Fitting a nanobody to the ferric uptake regulation protein

How does a binder grip a surface where small hydrophobic side chains and tyrosine rings lie among arginines? It has to cover the nonpolar atoms while leaving each charge either a partner or access to water. That is the problem posed by this largely helical site on our target, the ferric uptake regulation protein of Pseudomonadota.

Here is the target: MHDHAAGHAHDHASHEDVLGRAERLCRERDLQFTRLRRDVLETIAAESKPMGAYDIAERLSGGGKRVAAVSVYRALDFLTEHGLVHRIASRNAFVSCGHDHGERDGLLFLICRSCGGIDELTSPAIESQLDRAVTEAGFTPTSRIIEVEGECGACRKRDGHTAR

And here is the starting nanobody: EVQLVESGGGVVQPGGSLRLSCAASGSTIIFDIMYWYRQAAGIERELIATIKSGGSTEYVDSVKGRFTISRDNSENTMYLQMNSLRAEDTGLYYCAAMKIGPYRSEEYWGQGTLVTVSS

Every structure and binding outcome we discuss is predicted by computation, and none is measured. Residues are numbered sequentially along each chain, without an antibody numbering scheme.

At the start, the binder's Ile33, Tyr35, Lys52, Met98 and Ile100 together cover the target's Tyr54, Val70 and Tyr73. Binder Tyr37 and Glu107 engage target Arg74, while the binder's CDR3 loop also reaches target Arg87, Ser143 and Ile145. Each trial modifies the best design so far, the incumbent, and is judged against it.

1. We begin with p.Arg104Asp in the binder's CDR3, and predicted binding is weaker. The arginine only brushes target Asp77 and Arg87, yet with aspartate the binder cannot be placed reliably. Repulsion from Asp77 may contribute, as may the loss of the arginine itself.

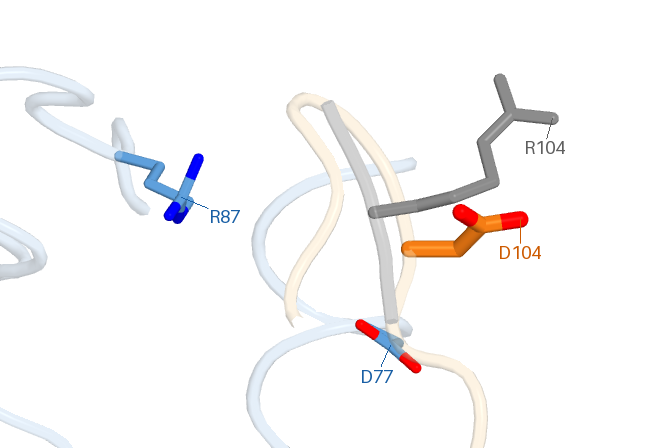
The binder's p.Arg104Asp is shown with the old side chain in gray, the new one in orange, and target Asp77 and Arg87 in blue. These views use one predicted model apiece and draw its polar contacts as dashes; only those that persist from model to model count as bonds in the text.

2. Together, p.Met98Thr and p.Gly101Gln in CDR3 are predicted to weaken binding. In the incumbent, Met98 lies against target Val70 and Tyr73, and the Gly101 backbone hydrogen-bonds to target Arg87. The variant has no dependable binding geometry, and we cannot assign the loss to either substitution.

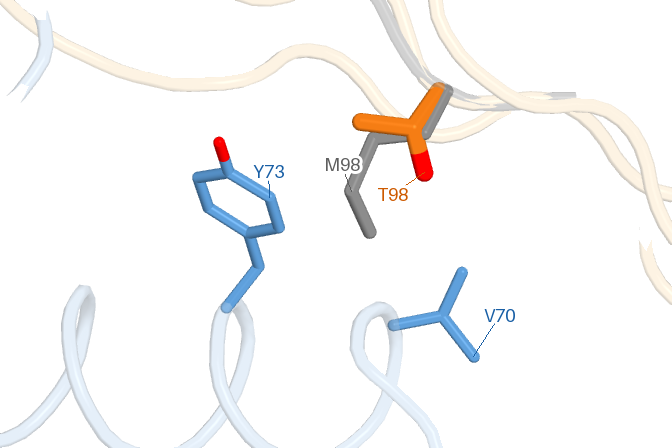
Here p.Met98Thr appears beside target Val70 and Tyr73, with the variant laid onto the earlier design's pose.

3. For p.Met98Phe alone, the predicted effect is negative. Methionine meets target Val70 and Tyr73 with a flexible chain, whereas phenylalanine brings a rigid ring and leaves the binder's placement uncertain. Both are hydrophobic, so shape probably matters here.

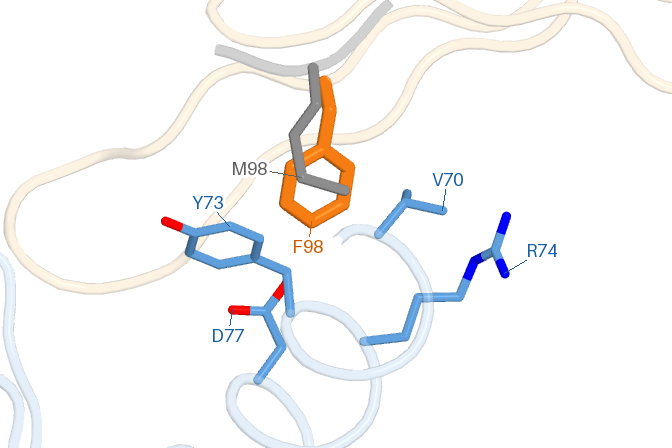
Target Val70, Tyr73, Arg74 and Asp77 are drawn around p.Met98Phe.

4. In CDR1, p.Tyr35Lys gives weaker predicted binding. The tyrosine rests on target Val70, and the lysine variant yields no trustworthy complex. Plausibly, a charged, flexible chain is a poor replacement for a ring covering a nonpolar part of a helix.

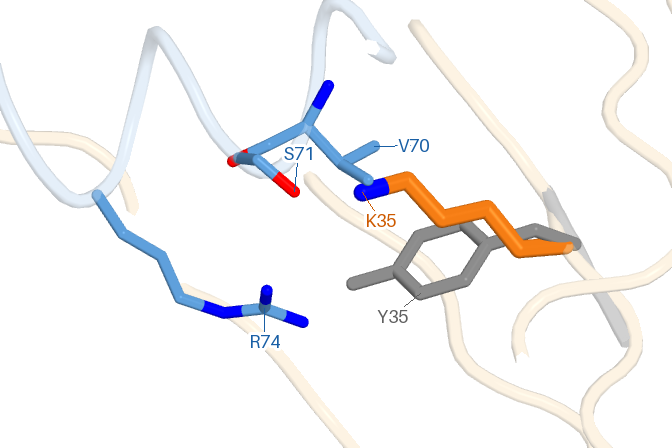
Overlaid on the earlier design's pose, p.Tyr35Lys is seen with target Val70, Ser71 and Arg74.

5. The CDR3 substitution p.Ile100Trp is predicted to weaken binding. Isoleucine sits against the ring of target Tyr73, and with tryptophan the binder finds no convincing position. The much larger indole may not fit the space that isoleucine occupies.

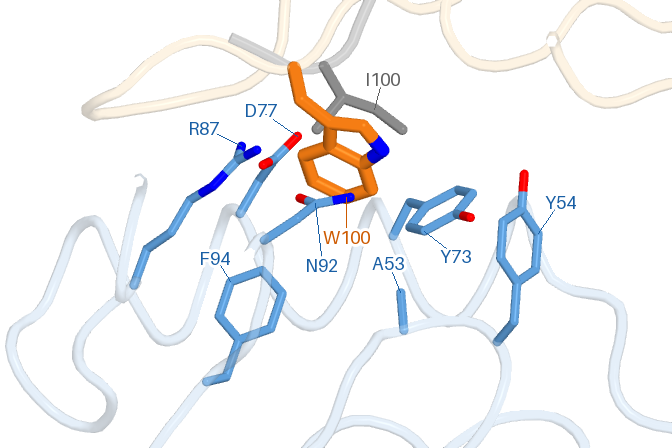
This view of p.Ile100Trp includes target Tyr54, Tyr73, Arg87 and Asn92.

6. With p.Tyr103Asp and p.Arg104Ser, both in CDR3, predicted binding is weaker. The binder's Tyr103 lies over target Ser143 and Ile145, while its Arg104 grazes target Asp77 and Arg87. The variant's contacts cannot be read reliably. Losing aromatic cover for Ile145 is a reasonable suspicion, but the trial does not isolate it.

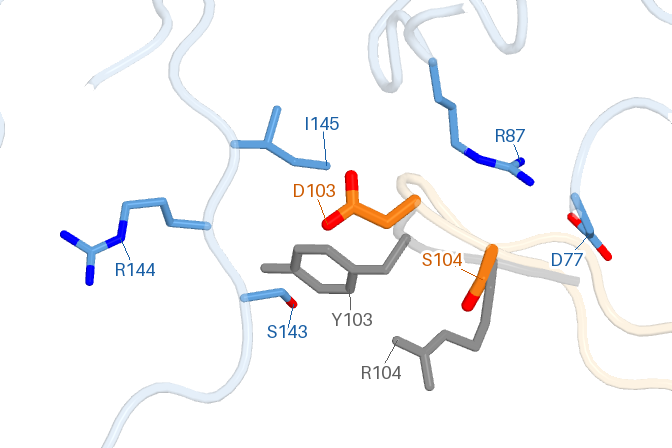
The substitutions p.Tyr103Asp and p.Arg104Ser are superimposed on the earlier pose, with target Asp77, Arg87, Ser143 and Ile145.

7. Combining p.Glu58Trp in CDR2 with p.Ser105Thr in CDR3 is predicted to strengthen binding. Glutamate hardly reaches target Arg66, whereas tryptophan lies against both Arg66 and Ala68 in a target loop. Binder position 105 stays in marginal contact with target Tyr73, Asp77 and Arg87. The contacts point toward the tryptophan, though this trial cannot divide the credit. Both substitutions enter the incumbent.

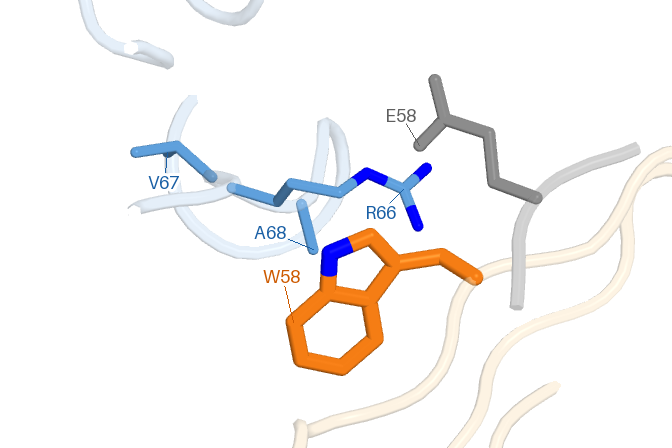
Target Arg66, Val67 and Ala68 accompany p.Glu58Trp.

8. For p.Thr50Tyr in CDR2, the predicted effect is strongly negative. The small threonine is only just in touch with target Ala68 and Val70, and tyrosine leaves no credible bound arrangement. A light contact need not mean spare room, and the ring probably crowds the interface.

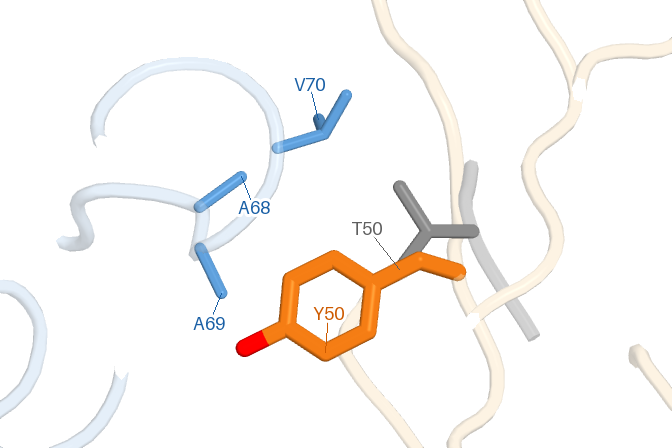
Here p.Thr50Tyr is drawn with target Ala68, Ala69 and Val70.

9. With p.Trp58Leu in CDR2, predicted binding is weaker. Leucine keeps the contact with target Ala68 but gives up the one with Arg66. This suggests that tryptophan's broad face matters, since an indole can lie along an arginine side chain in a way that leucine cannot.

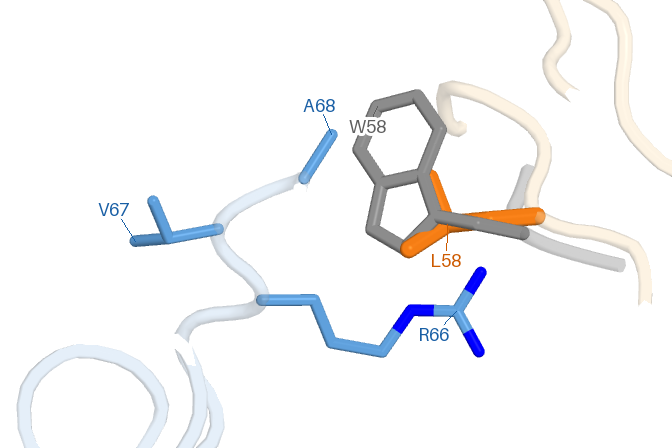
The substitution p.Trp58Leu appears next to target Arg66, Val67 and Ala68.

10. In CDR3, p.Gly101Thr has a positive predicted effect and joins the incumbent. The backbone hydrogen bond to target Arg87 is present before and after, so the contacts do not explain the gain. Threonine might restrict a flexible loop usefully. The earlier glutamine came with another substitution and cannot test that idea.

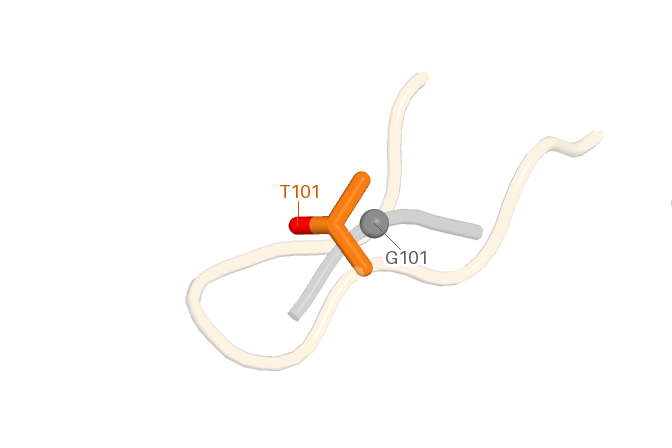
This close-up shows p.Gly101Thr, with no target residue near enough to be drawn.

11. Pair p.Tyr35Phe in CDR1 with p.Glu107Val in CDR3, and predicted binding is far weaker. The incumbent's Tyr35 contacts target Val70, and its Glu107 forms a salt bridge with target Arg74. The variant cannot be positioned with confidence. Valine cannot pair with a charge, which makes it the likelier culprit, but the missing tyrosine hydroxyl may also matter.

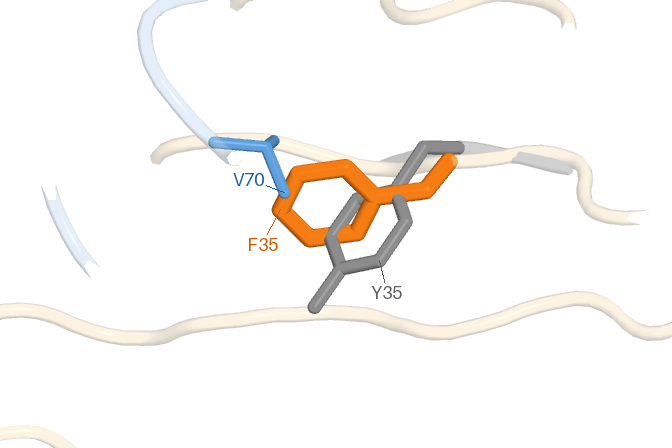
Laid onto the earlier design's pose, p.Tyr35Phe is shown with target Val70.

12. The CDR3 substitution p.Arg104Gly is predicted to weaken binding. Neither residue does more than skim the target, but the neighbors rearrange. Binder Thr105 loses the hydrogen bond it now makes to target Arg87, instead bonding to target Asp77 and leaning on Tyr73. The backbone of binder Pro102 takes up a hydrogen bond to Arg87. Since every replacement tried for Arg104 accompanies a loss, it may help set the loop's shape.

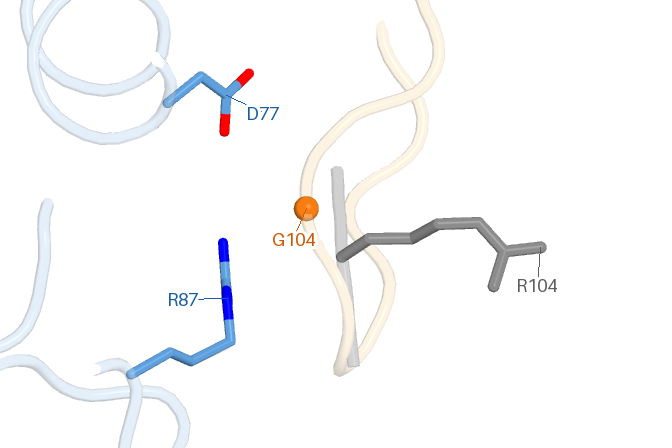
Target Asp77 and Arg87 are shown alongside p.Arg104Gly.

13. For p.Trp58Asp in CDR2, the predicted effect is negative. In this incumbent, tryptophan covers target Arg66 and Ala68 and hydrogen-bonds to the Arg66 backbone. Aspartate still touches Arg66 and forms a salt bridge with it, but loses the backbone bond and Ala68. Meanwhile, target Arg87 trades binder Thr105 for the Pro102 backbone. As the original glutamate also suggests, an acid seems to offer less here than a broad ring.

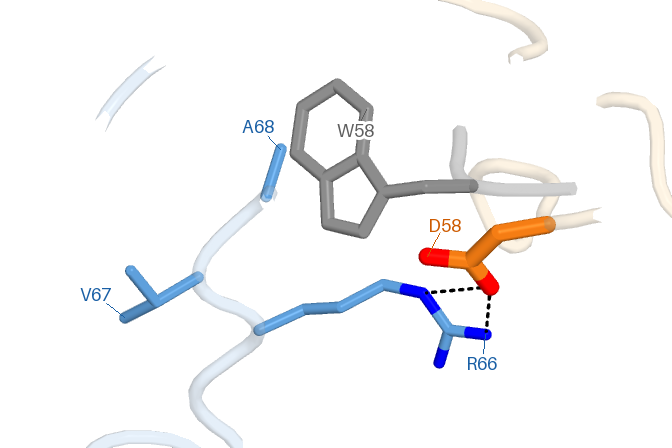
We see p.Trp58Asp with target Arg66, Val67 and Ala68.

14. With p.Ile100Leu in CDR3, predicted binding is far weaker. Isoleucine's contact with target Tyr73 gives way to a complex too uncertain to interpret. These side chains are isomers, so size cannot be the explanation. Branching at the beta carbon, which both leucine and tryptophan lack, may be what counts.

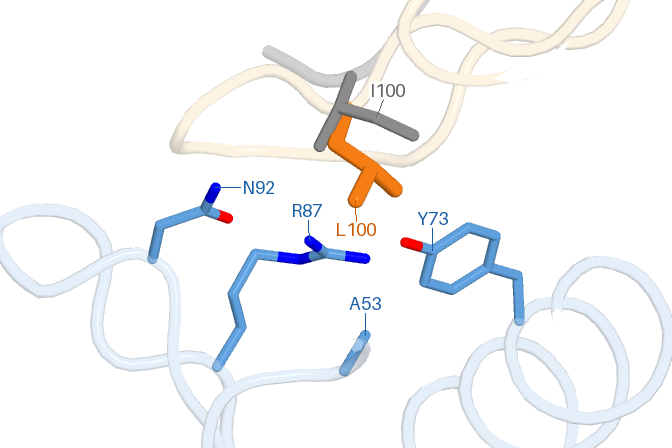
Around p.Ile100Leu are target Ala53, Tyr73, Arg87 and Asn92.

15. In CDR1, p.Ile33Phe is predicted to strengthen binding and is carried forward. The incumbent's isoleucine contacts target Val70 and Tyr73, and phenylalanine keeps both while reaching Tyr54 and Ala69. Elsewhere, binder Glu107 settles against target Arg74, and binder Leu47 and Met98 withdraw from Val70. The ring seems to fill this hydrophobic, helical patch well enough to outweigh those losses.

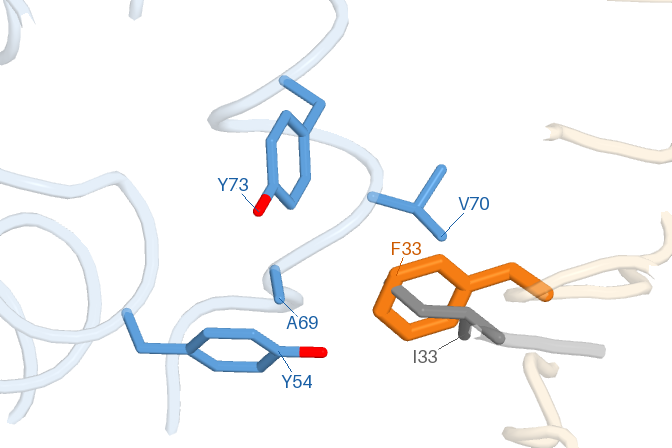
The substitution p.Ile33Phe is drawn among target Tyr54, Ala69, Val70 and Tyr73.

16. After p.Ile100Val in CDR3, predicted binding is essentially unchanged, and the incumbent keeps isoleucine. Valine maintains the contact with target Tyr73 despite being a carbon smaller. It shares isoleucine's beta branch, supporting the inference that shape near the backbone matters here.

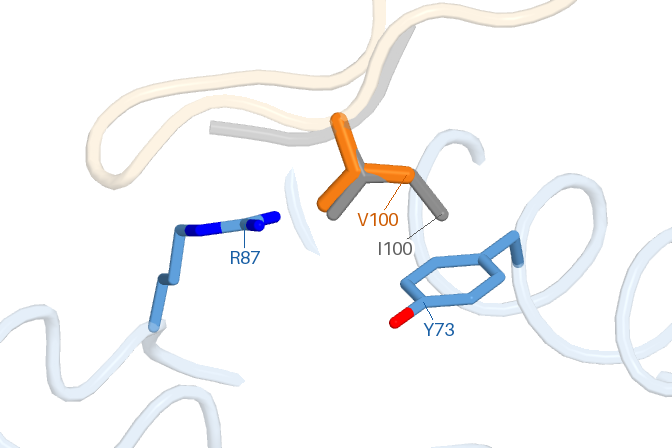
Target Tyr73 and Arg87 appear beside p.Ile100Val.

17. The CDR2 substitution p.Thr50Trp is predicted to weaken binding greatly. Old and new residues both contact target Val70, but binder Phe33 loses target Ala69, and binder Trp58 loses both its packing and its hydrogen bond with target Arg66. As with tyrosine, excess bulk is the likely cause, here apparently dislodging the neighbors.

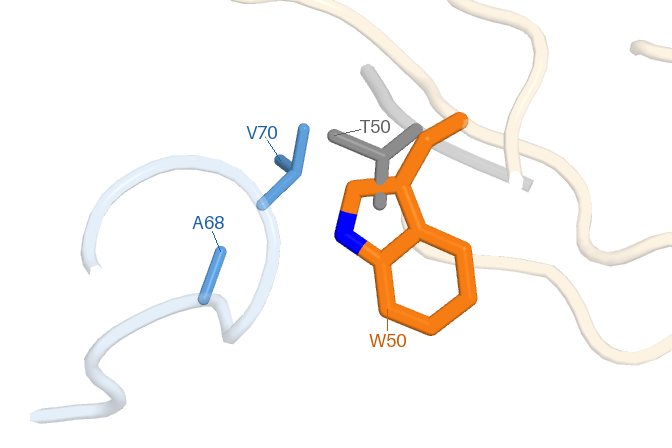
This view shows p.Thr50Trp with target Ala68 and Val70.

18. With p.Lys52Asn in CDR2, predicted binding is stronger, and the variant becomes the incumbent. Lysine both lies against target Tyr54 and hydrogen-bonds to it, while asparagine keeps only the hydrogen bond. Binder Glu107 also loses its packing against target Arg74, though their salt bridge remains. These contacts do not account for the gain. A shorter, neutral side chain may simply cost less to hold near an arginine-rich surface.

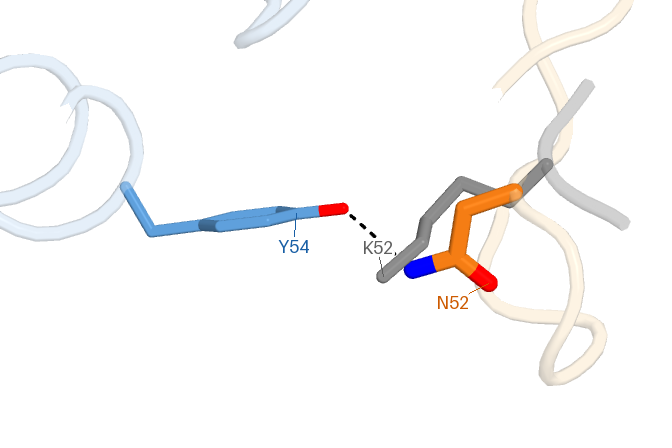
Here p.Lys52Asn is shown with target Tyr54.

The best design overall carries p.Ile33Phe, p.Lys52Asn, p.Glu58Trp, p.Gly101Thr and p.Ser105Thr. Its predicted binding is far stronger than that of the starting nanobody, and its interface is modelled with confidence.

Its sequence is: EVQLVESGGGVVQPGGSLRLSCAASGSTIIFDFMYWYRQAAGIERELIATINSGGSTWYVDSVKGRFTISRDNSENTMYLQMNSLRAEDTGLYYCAAMKITPYRTEEYWGQGTLVTVSS

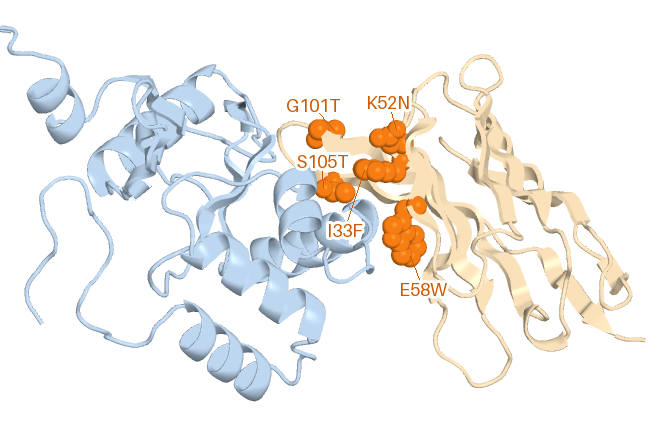
The whole final complex has the target in pale blue and the binder in pale orange, with side chains that differ from the start as orange spheres.

So what does this target want from a binder? The predictions favor aromatic rings in particular places: binder Phe33 across target Tyr54, Ala69, Val70 and Tyr73, and binder Trp58 along target Arg66 and Ala68. Over target Val70, they favor keeping the binder's Tyr35 and small Thr50. Against target Tyr73, they favor flexible methionine at binder position 98 and beta-branched isoleucine or valine at 100.

Among the polar contacts, neutral Asn52 on the binder is preferred to lysine as a partner for target Tyr54. The best model also holds target Arg74 with binder Glu107 and framework Tyr37, despite the nearby like charge of binder Arg45. It pairs binder Thr105 with target Arg87 and rests binder Tyr103 on target Ile145, although no trial isolates these residues or the partners of Arg74. In CDR3, the predictions favor Thr101 and Arg104, perhaps for loop shape, since neither is a main contact in the final model.

What the predictions disfavor on the binder is a large ring at 50, phenylalanine at 98, leucine or tryptophan at 100, lysine at 35, and leucine or aspartate in place of Trp58. Even among the target's arginines, the acids introduced here bring no predicted benefit, and close fit appears to be the better guide.